The target was a phage protein from Eubacterium, possibly a single domain of it. Its binding site was a mostly helical surface, with a hydrophobic patch bordered by charged side chains.

Target sequence: MAEQKIHDINKVKVDGVEVSISKARLEDIETIEAMSDMQAGDALAIIPLFRKLFGDDYTRIKTELKGDNETLSIEKMSEWFGAVLEELGAKN

Starting design, an 88-residue minibinder: NNDDDDDDSLAIIIILLTALLIRFQIKRYRRKKAESEDEEEEEEEKRRLSKFTRRMLSAAKKIAAENPSPKVAEATAQVIRIAKLVLN

The two are predicted to dock like this:
């Protein structure tokens, strides 16, 4: 079945955690600036990237990914986000 | 060339994000390797990095196949170059 292209709002669920990523947030200048900062070597720019992309969902996503654990590592969050990107690509 | 920026731009952004995530994970792996002398931990971390890198490379290639263009090809080449730092 041919899937639709990436639309204005894309819902993806990975590891039981759902996220809605909009086309507008992916194309936002602040998102692109964070990506440029990461490419220039500022690994901490991944944090404003997450905040911009997830918006109001950011706190919920962190809570759900953390689950019953004492901490949520940035590695786990970036691996989860990588799986989100994989799902966005698979639907297209 | 029908320059429909919606499809090409989104594909490029997603592909570049995969490259950036691989680079981020490489930097984290190198920091952990420099701080640890535990061979089993290092091997586990290398295996996690390799698995993640293969997943991101596969995702980027699939997106590129569905959105063929010179700019998408350039973004995909960045993912390939970075993945070789892990998978060679």
């Amino acid at each position: 079945m041919a899937e639709q292209k990436i639309h204005d709002i894309n819902k993806v669920k990975v590891d039981g955690v759902e996220v809605s990523i909009s086309k507008a947030r992916l194309e936002d200048i602040e998102t692109i600036e964070a990506m440029s900062d990461m490419q220039a070597g500022d690994a901490l720019a991944i944090i404003p990237l997450f905040r911009k992309l997830f918006g109001d969902d950011y706190t919920r996503i962190k809570t759900e990914l953390k689950g019953d654990n004492e901490t949520l590592s940035i590695e786990k969050m970036s691996e989860w986000f990588g799986a989100v990107l994989e799902e966005l690509g698979a639907k297209n | 060339n029908n320059d429909d920026d919606d499809d090409d731009s989104l594909a490029i952004i997603i592909i570049l994000l995969t490259a950036l995530l691989i680079r981020f994970q490489i930097k984290r792996y190198r920091r952990k390797k420099a701080e640890s002398e535990d061979e089993e931990e290092e091997e586990e971390e290398k295996r996690r990095l390799s698995k993640f890198t293969r997943r991101m490379l596969s995702a980027a290639k699939k997106i590129a196949a569905e959105n063929p263009s010179p700019k998408v090809a350039e973004a995909t080449a960045q993912v390939i170059r970075i993945a070789k730092l892990v998978l060679n």

The binder's first helix lay across the target's Leu26, Met35, Phe81 and Leu85, and its second ran along the target from Glu79 to Asn92. All structures and outcomes here were computed, not measured. Each mutant was built on the best design so far, the incumbent, and compared with it.

## Mutant 1: F24L

The predicted consequence of F24L was weakened binding. The binder's Phe24 had packed against the target's Ala43, Ile46, Ile74 and Ser78. Leucine reached only Ala43 and Ile46, suggesting that it was too small to span this pocket.

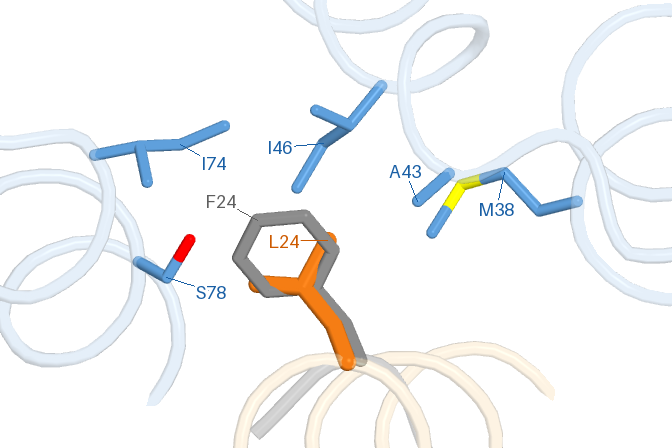
F24L beside the target's Ala43, Ile46, Ile74 and Ser78, with the old side chain gray, the new one orange and target residues blue. The close-ups each come from a single predicted structure, whose polar contacts are dashed; the text goes by what most predictions agree on, which may be fewer bonds.

## Mutant 2: F52Y and M56L

Relative to the incumbent, F52Y with M56L made a far poorer predicted binder. Both second-helix positions kept their packing on the target's Gly82, and Tyr52 added a hydrogen bond to the target's Ser78 backbone. Contacts with the target's Gly41 and Ala90 disappeared, but neither mutation could be blamed individually.

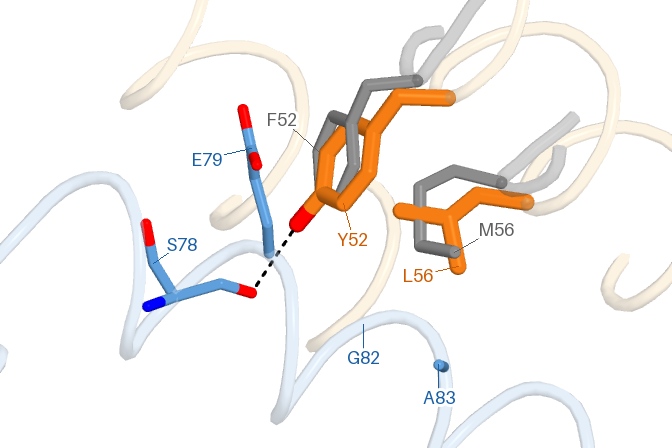
F52Y and M56L near the target's Ser78, Glu79 and Gly82.

## Mutant 3: L17H

Under L17H, the modelled interaction was strongly disfavoured. The binder's Leu17 had sat among the target's Met35, Leu49, Phe81 and Leu85, and the mutant yielded no reliable pose. Burying a polar ring among these oily side chains was probably costly.

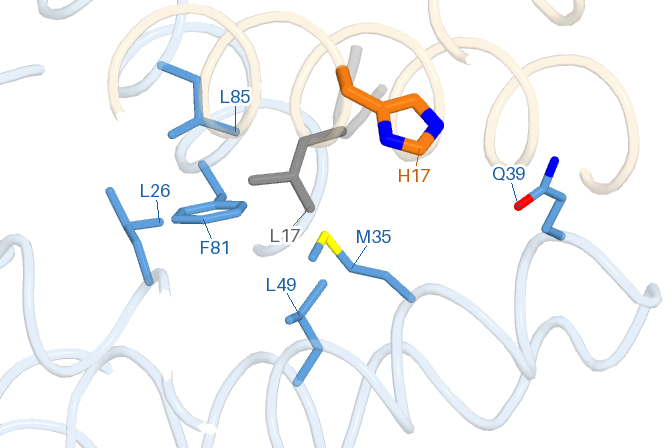
L17H among the target's Met35, Leu49, Phe81 and Leu85.

## Mutant 4: L10Y

With L10Y installed, the design was predicted to be a roughly equivalent binder. Tyrosine kept the first helix against the target's Lys23 and Leu26, lost Glu27, reached Asn92 and hydrogen-bonded to the target's Asn10. This edge position apparently had room for a larger, more polar residue.

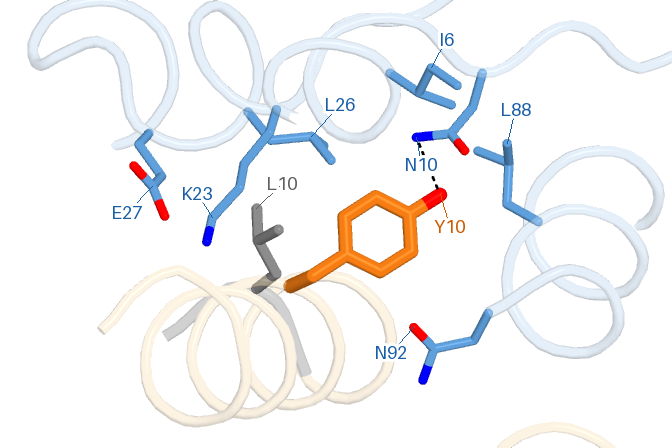
L10Y near the target's Asn10, Lys23, Leu26 and Asn92.

## Mutant 5: L17I and E66L

L17I with E66L was a heavy loser for predicted binding. The binder's Ile17 no longer reached the target's Leu49, while Leu66 touched the target's Asn92 as glutamate had. The salt bridge from binder Arg48 to target Glu79 also vanished. Isoleucine's branching near the backbone may have fitted the patch badly, though it was not tested alone.

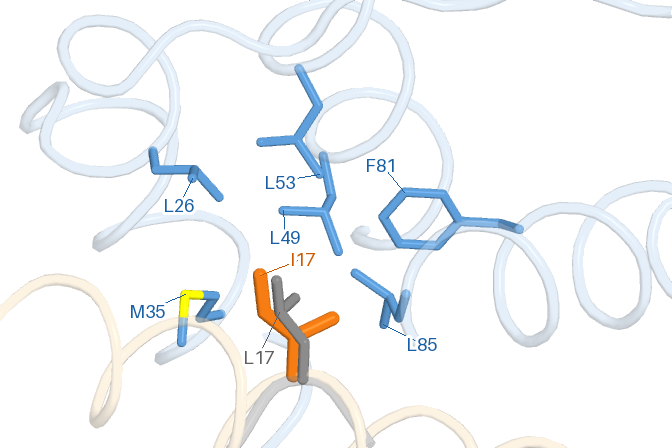
L17I beside the target's Met35, Leu49, Phe81 and Leu85.

## Mutant 6: Q25L

Checked in silico, Q25L looked like an upgrade, and it became the incumbent. The binder's Gln25 had hydrogen-bonded to the target's Ser78, whereas leucine packed against Ser78 and Glu75. Along the same helix, Ile14 gained the target's Leu88 and Leu21 gained Ser78, although some other packing was lost. Covering this surface with a nonpolar side chain was apparently worth more than the hydrogen bond, which water could also supply.

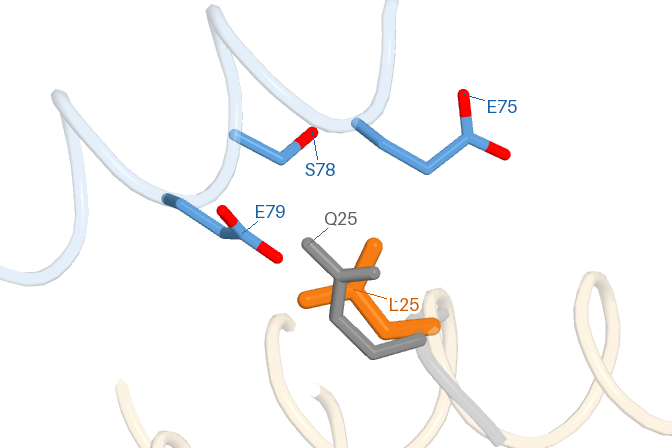
Q25L beside the target's Glu75, Ser78 and Glu79.

## Mutant 7: M56Y

M56Y resulted in greatly weakened predicted binding. The binder's Met56 had rested on the target's Gly82, and with tyrosine no dependable pose emerged. Glycine lets a partner helix approach closely, so a rigid ring may have been harder to accommodate than flexible methionine.

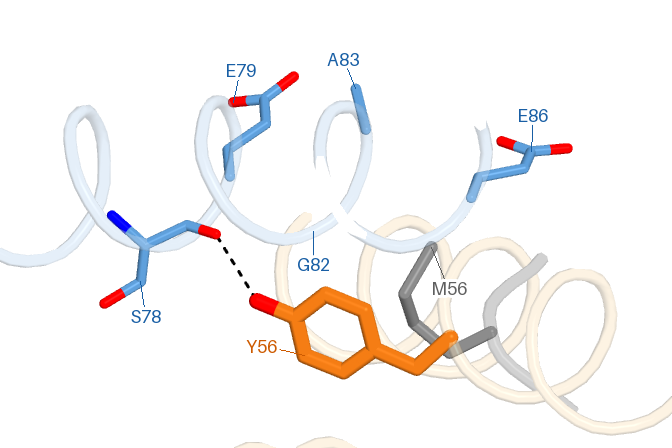
M56Y near the target's Glu79, Gly82 and Glu86.

## Mutant 8: L21A and M56Q

L21A and M56Q made the design a much poorer predicted binder than the incumbent. The binder's Leu21 had covered the target's Ser78 and Phe81, and Met56 its Gly82; the mutant could not be placed with confidence. Shrinking one hydrophobic side chain and making the other polar could each have contributed.

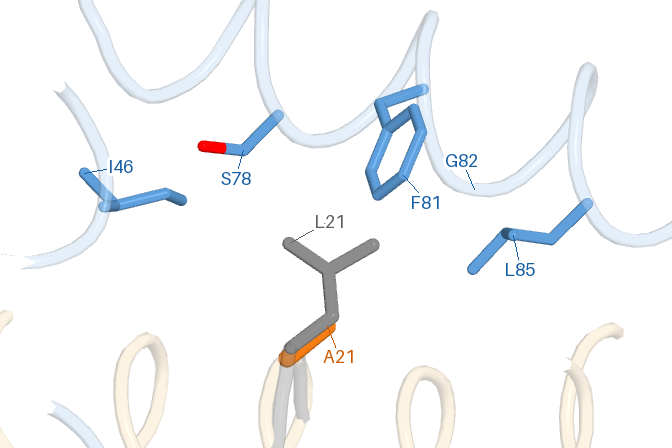
L21A near the target's Ser78 and Phe81, with the mutant laid onto the earlier design's pose.

## Mutant 9: L25F and F52I

With L25F and F52I, the computed interaction was disfavoured. The binder's Phe25 added the target's Glu79 to its contacts, but Ile52 only grazed Glu79 and Gly82, and Ile14 lost the target's Leu85 and Leu88. Losing the flat ring at 52 was a plausible cause, as was extra bulk at 25 displacing the first helix.

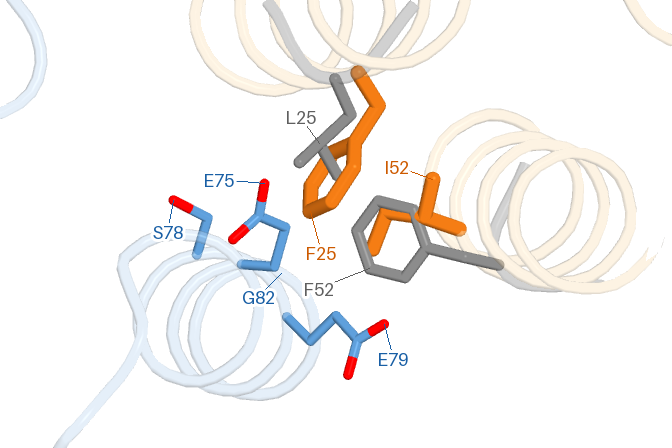
L25F and F52I beside the target's Glu75, Ser78, Glu79 and Gly82.

## Mutant 10: R48V and A59M

Carrying R48V and A59M, the design proved a far inferior binder in the model. Position 48 hardly met the target's Glu79 before or after, while Met59 reached the target's Leu85 as well as Glu86. These contacts did not explain the drop; crowding at 59 or lost positive charge near an acidic surface might have.

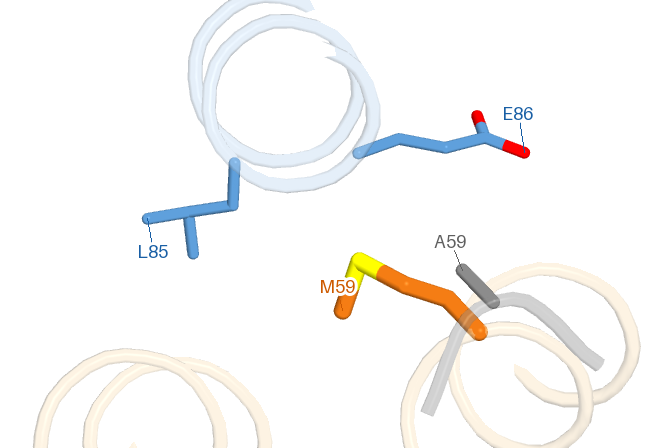
A59M against the target's Leu85 and Glu86.

## Mutant 11: F24Y and F52Y

F24Y with F52Y counted as a major loser for predicted binding, with no trustworthy pose. The binder's Phe24 had nestled among the target's Met38, Ala43, Ile46 and Ile74, and Phe52 against Glu79 and Gly82. Either added hydroxyl may have been awkward to bury. Tyr52 had also appeared in mutant 2, so Tyr24 could not be singled out.

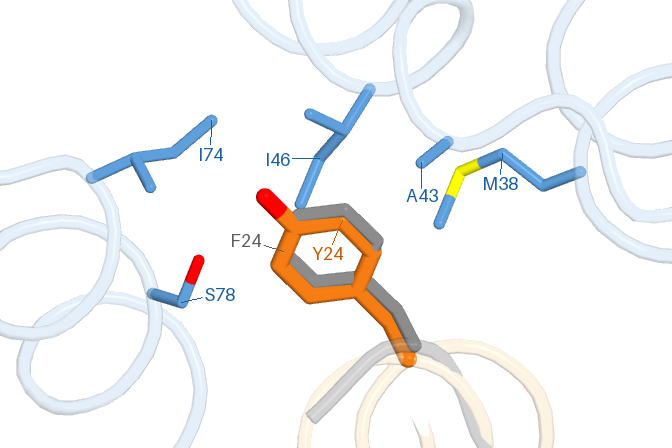
F24Y among the target's Met38, Ala43, Ile46 and Ile74.

## Mutant 12: D6E

In silico, D6E looked like a wash. The binder's Asp6 had formed a salt bridge with the target's Lys23, which the longer glutamate merely brushed. This peripheral charge pair therefore seemed to contribute little.

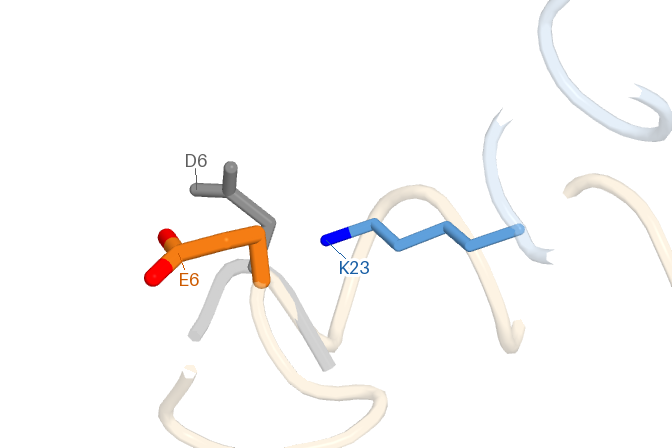
D6E near the target's Lys23.

## Mutant 13: F52K

The expected consequence of F52K was sharply weakened binding. The binder's Phe52 had lain against the target's Glu79 and Gly82, and lysine left no credible pose. Although it offered a charge complementary to nearby glutamates, it presumably could not replace the ring's broad nonpolar face.

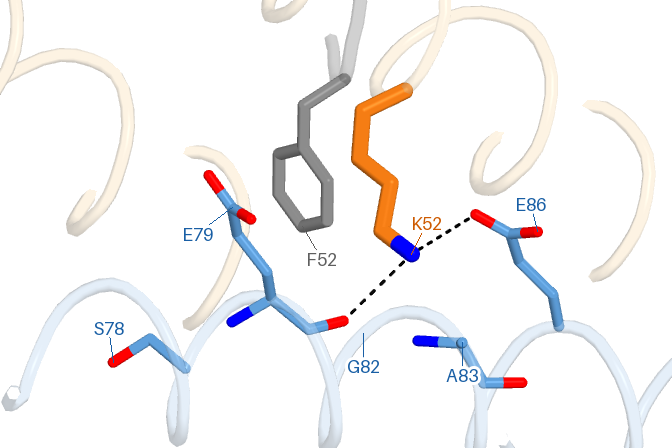
F52K near the target's Glu79, Gly82 and Glu86.

## Mutant 14: I14M and L21S

Against the incumbent, I14M with L21S gave a far poorer predicted binder, and its pose was uncertain. The binder's Ile14 had packed on the target's Leu85 and Leu88, and Leu21 on Ser78 and Phe81. As in mutant 8, a small residue at 21 probably left Phe81 poorly covered, but again a second mutation was present.

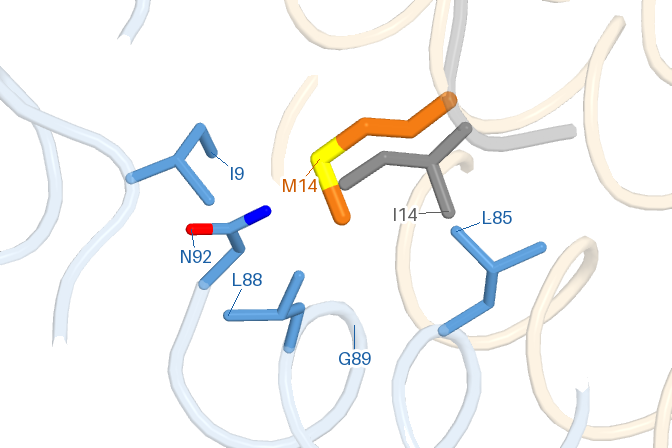
I14M beside the target's Leu85 and Leu88.

## Mutant 15: D4M

Under D4M, the predicted interaction was essentially unaffected. Near the binder's amino terminus, neither aspartate nor methionine held a lasting contact with the target, so the added hydrophobicity seemingly had nothing to act on.

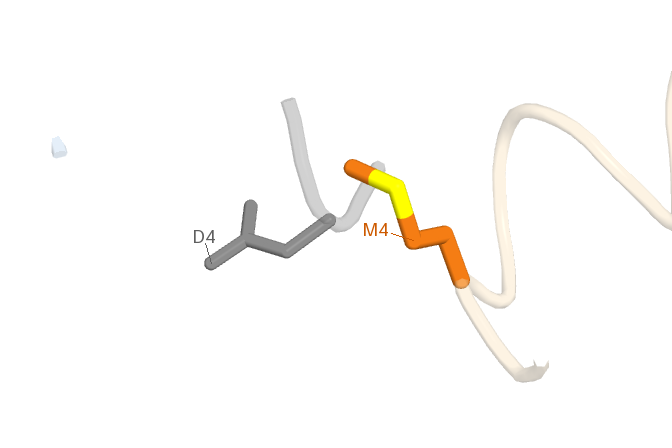
D4M, with the old binder laid onto the new pose and no target residue close enough to draw.

## Mutant 16: T18A and K27Q

With T18A and K27Q installed, the design was a superior predicted binder and became the incumbent, retaining Q25L. The binder's position 18 only skimmed the target's Leu85 before and after, and position 27 exchanged a glancing contact with the target's Gly41 for one with Ala43. The binder's Leu21 and Leu25 both lost the target's Ser78, so contacts did not explain the gain. Alanine's greater helix preference may have helped, but the mutations were never separated.

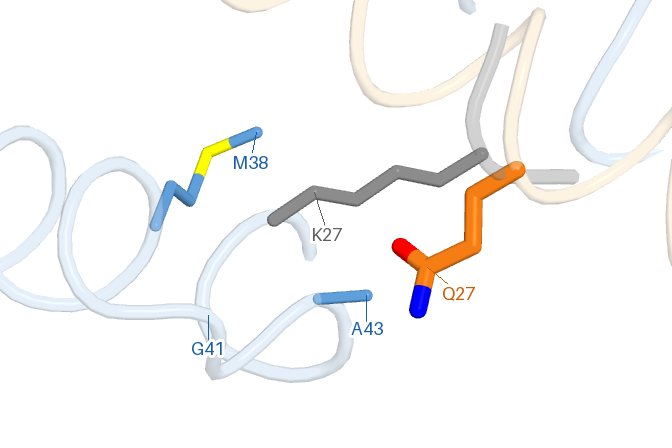
K27Q near the target's Met38, Gly41 and Ala43.

## Mutant 17: L16A and A18H

L16A with A18H was a loser for computed binding. The binder's position 16 remained at the fringe of the target's Met35. His18 packed on the target's Leu85, but the binder's Ile14 lost both Leu85 and Leu88. Histidine may have intruded on its neighbour's packing, though L16A could also have mattered.

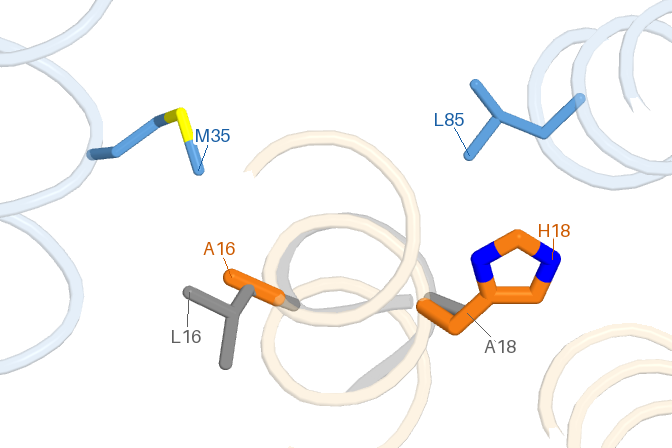
A18H and L16A near the target's Met35 and Leu85.

## Mutant 18: Q27S and R28Y

Checked computationally, Q27S with R28Y looked like a downgrade. The binder's Arg28 had packed on the target's Ile74 and formed a salt bridge with Glu75, while Gln27 had grazed Ala43. Neither replacement kept a stable contact, and the pose shifted, loosening the first helix from the target's Leu26 and Leu85. Loss of the arginine was the likelier cause.

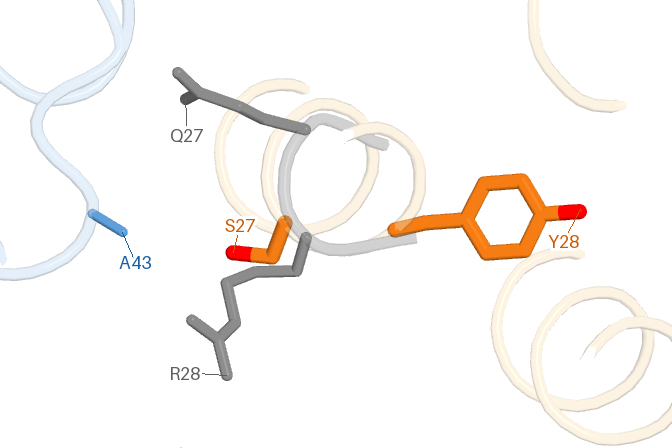
R28Y and Q27S with the target's Ala43, the old binder laid onto the new pose.

## The final design

Mutant 16 was the best overall, carrying T18A, Q25L and K27Q. It was predicted to bind far better than the starting design, with a confidently modelled interface.

Final sequence: NNDDDDDDSLAIIIILLAALLIRFLIQRYRRKKAESEDEEEEEEEKRRLSKFTRRMLSAAKKIAAENPSPKVAEATAQVIRIAKLVLN

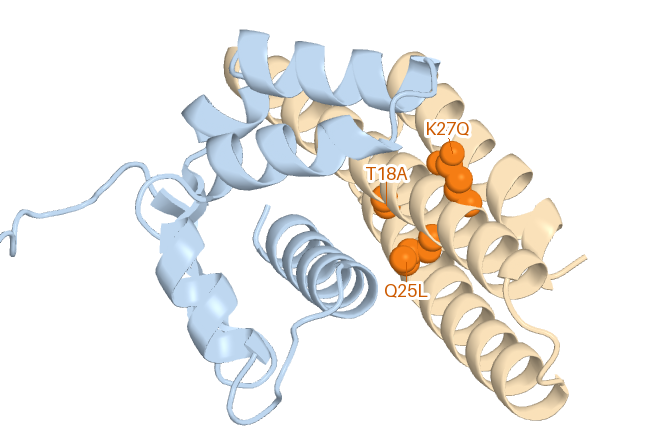
The final complex, with the target pale blue, the binder pale orange and side chains that differ from the start as orange spheres.

## What the predictions favoured

The predictions favoured a hydrophobic stripe on the binder's first helix: Ile14 against the target's Leu85 and Leu88, Leu17 among Met35, Leu49 and Leu85, Leu21 on Phe81, and Phe24 spanning Met38, Ala43, Ile46 and Ile74. At binder position 25, leucine was preferred to glutamine. Alanine at 18 and glutamine at 27 were supported only as a pair.

On the second helix, the models favoured keeping Phe52 and Met56 over the target's Gly82, and probably a small residue at 59. The binder's Arg28 and Lys32 paired with the target's Glu75, Arg48 with Glu79, and Arg55 with Glu86, though none of these bridges was tested alone. Binder positions 4, 6 and 10 tolerated the mutations tried.

The clearest things to avoid in the predictions were histidine at 17, leucine at 24, lysine at 52 and tyrosine at 56, with small residues at 21 also suspect. Well-fitted nonpolar side chains in the centre appeared to matter more than extra hydrogen bonds.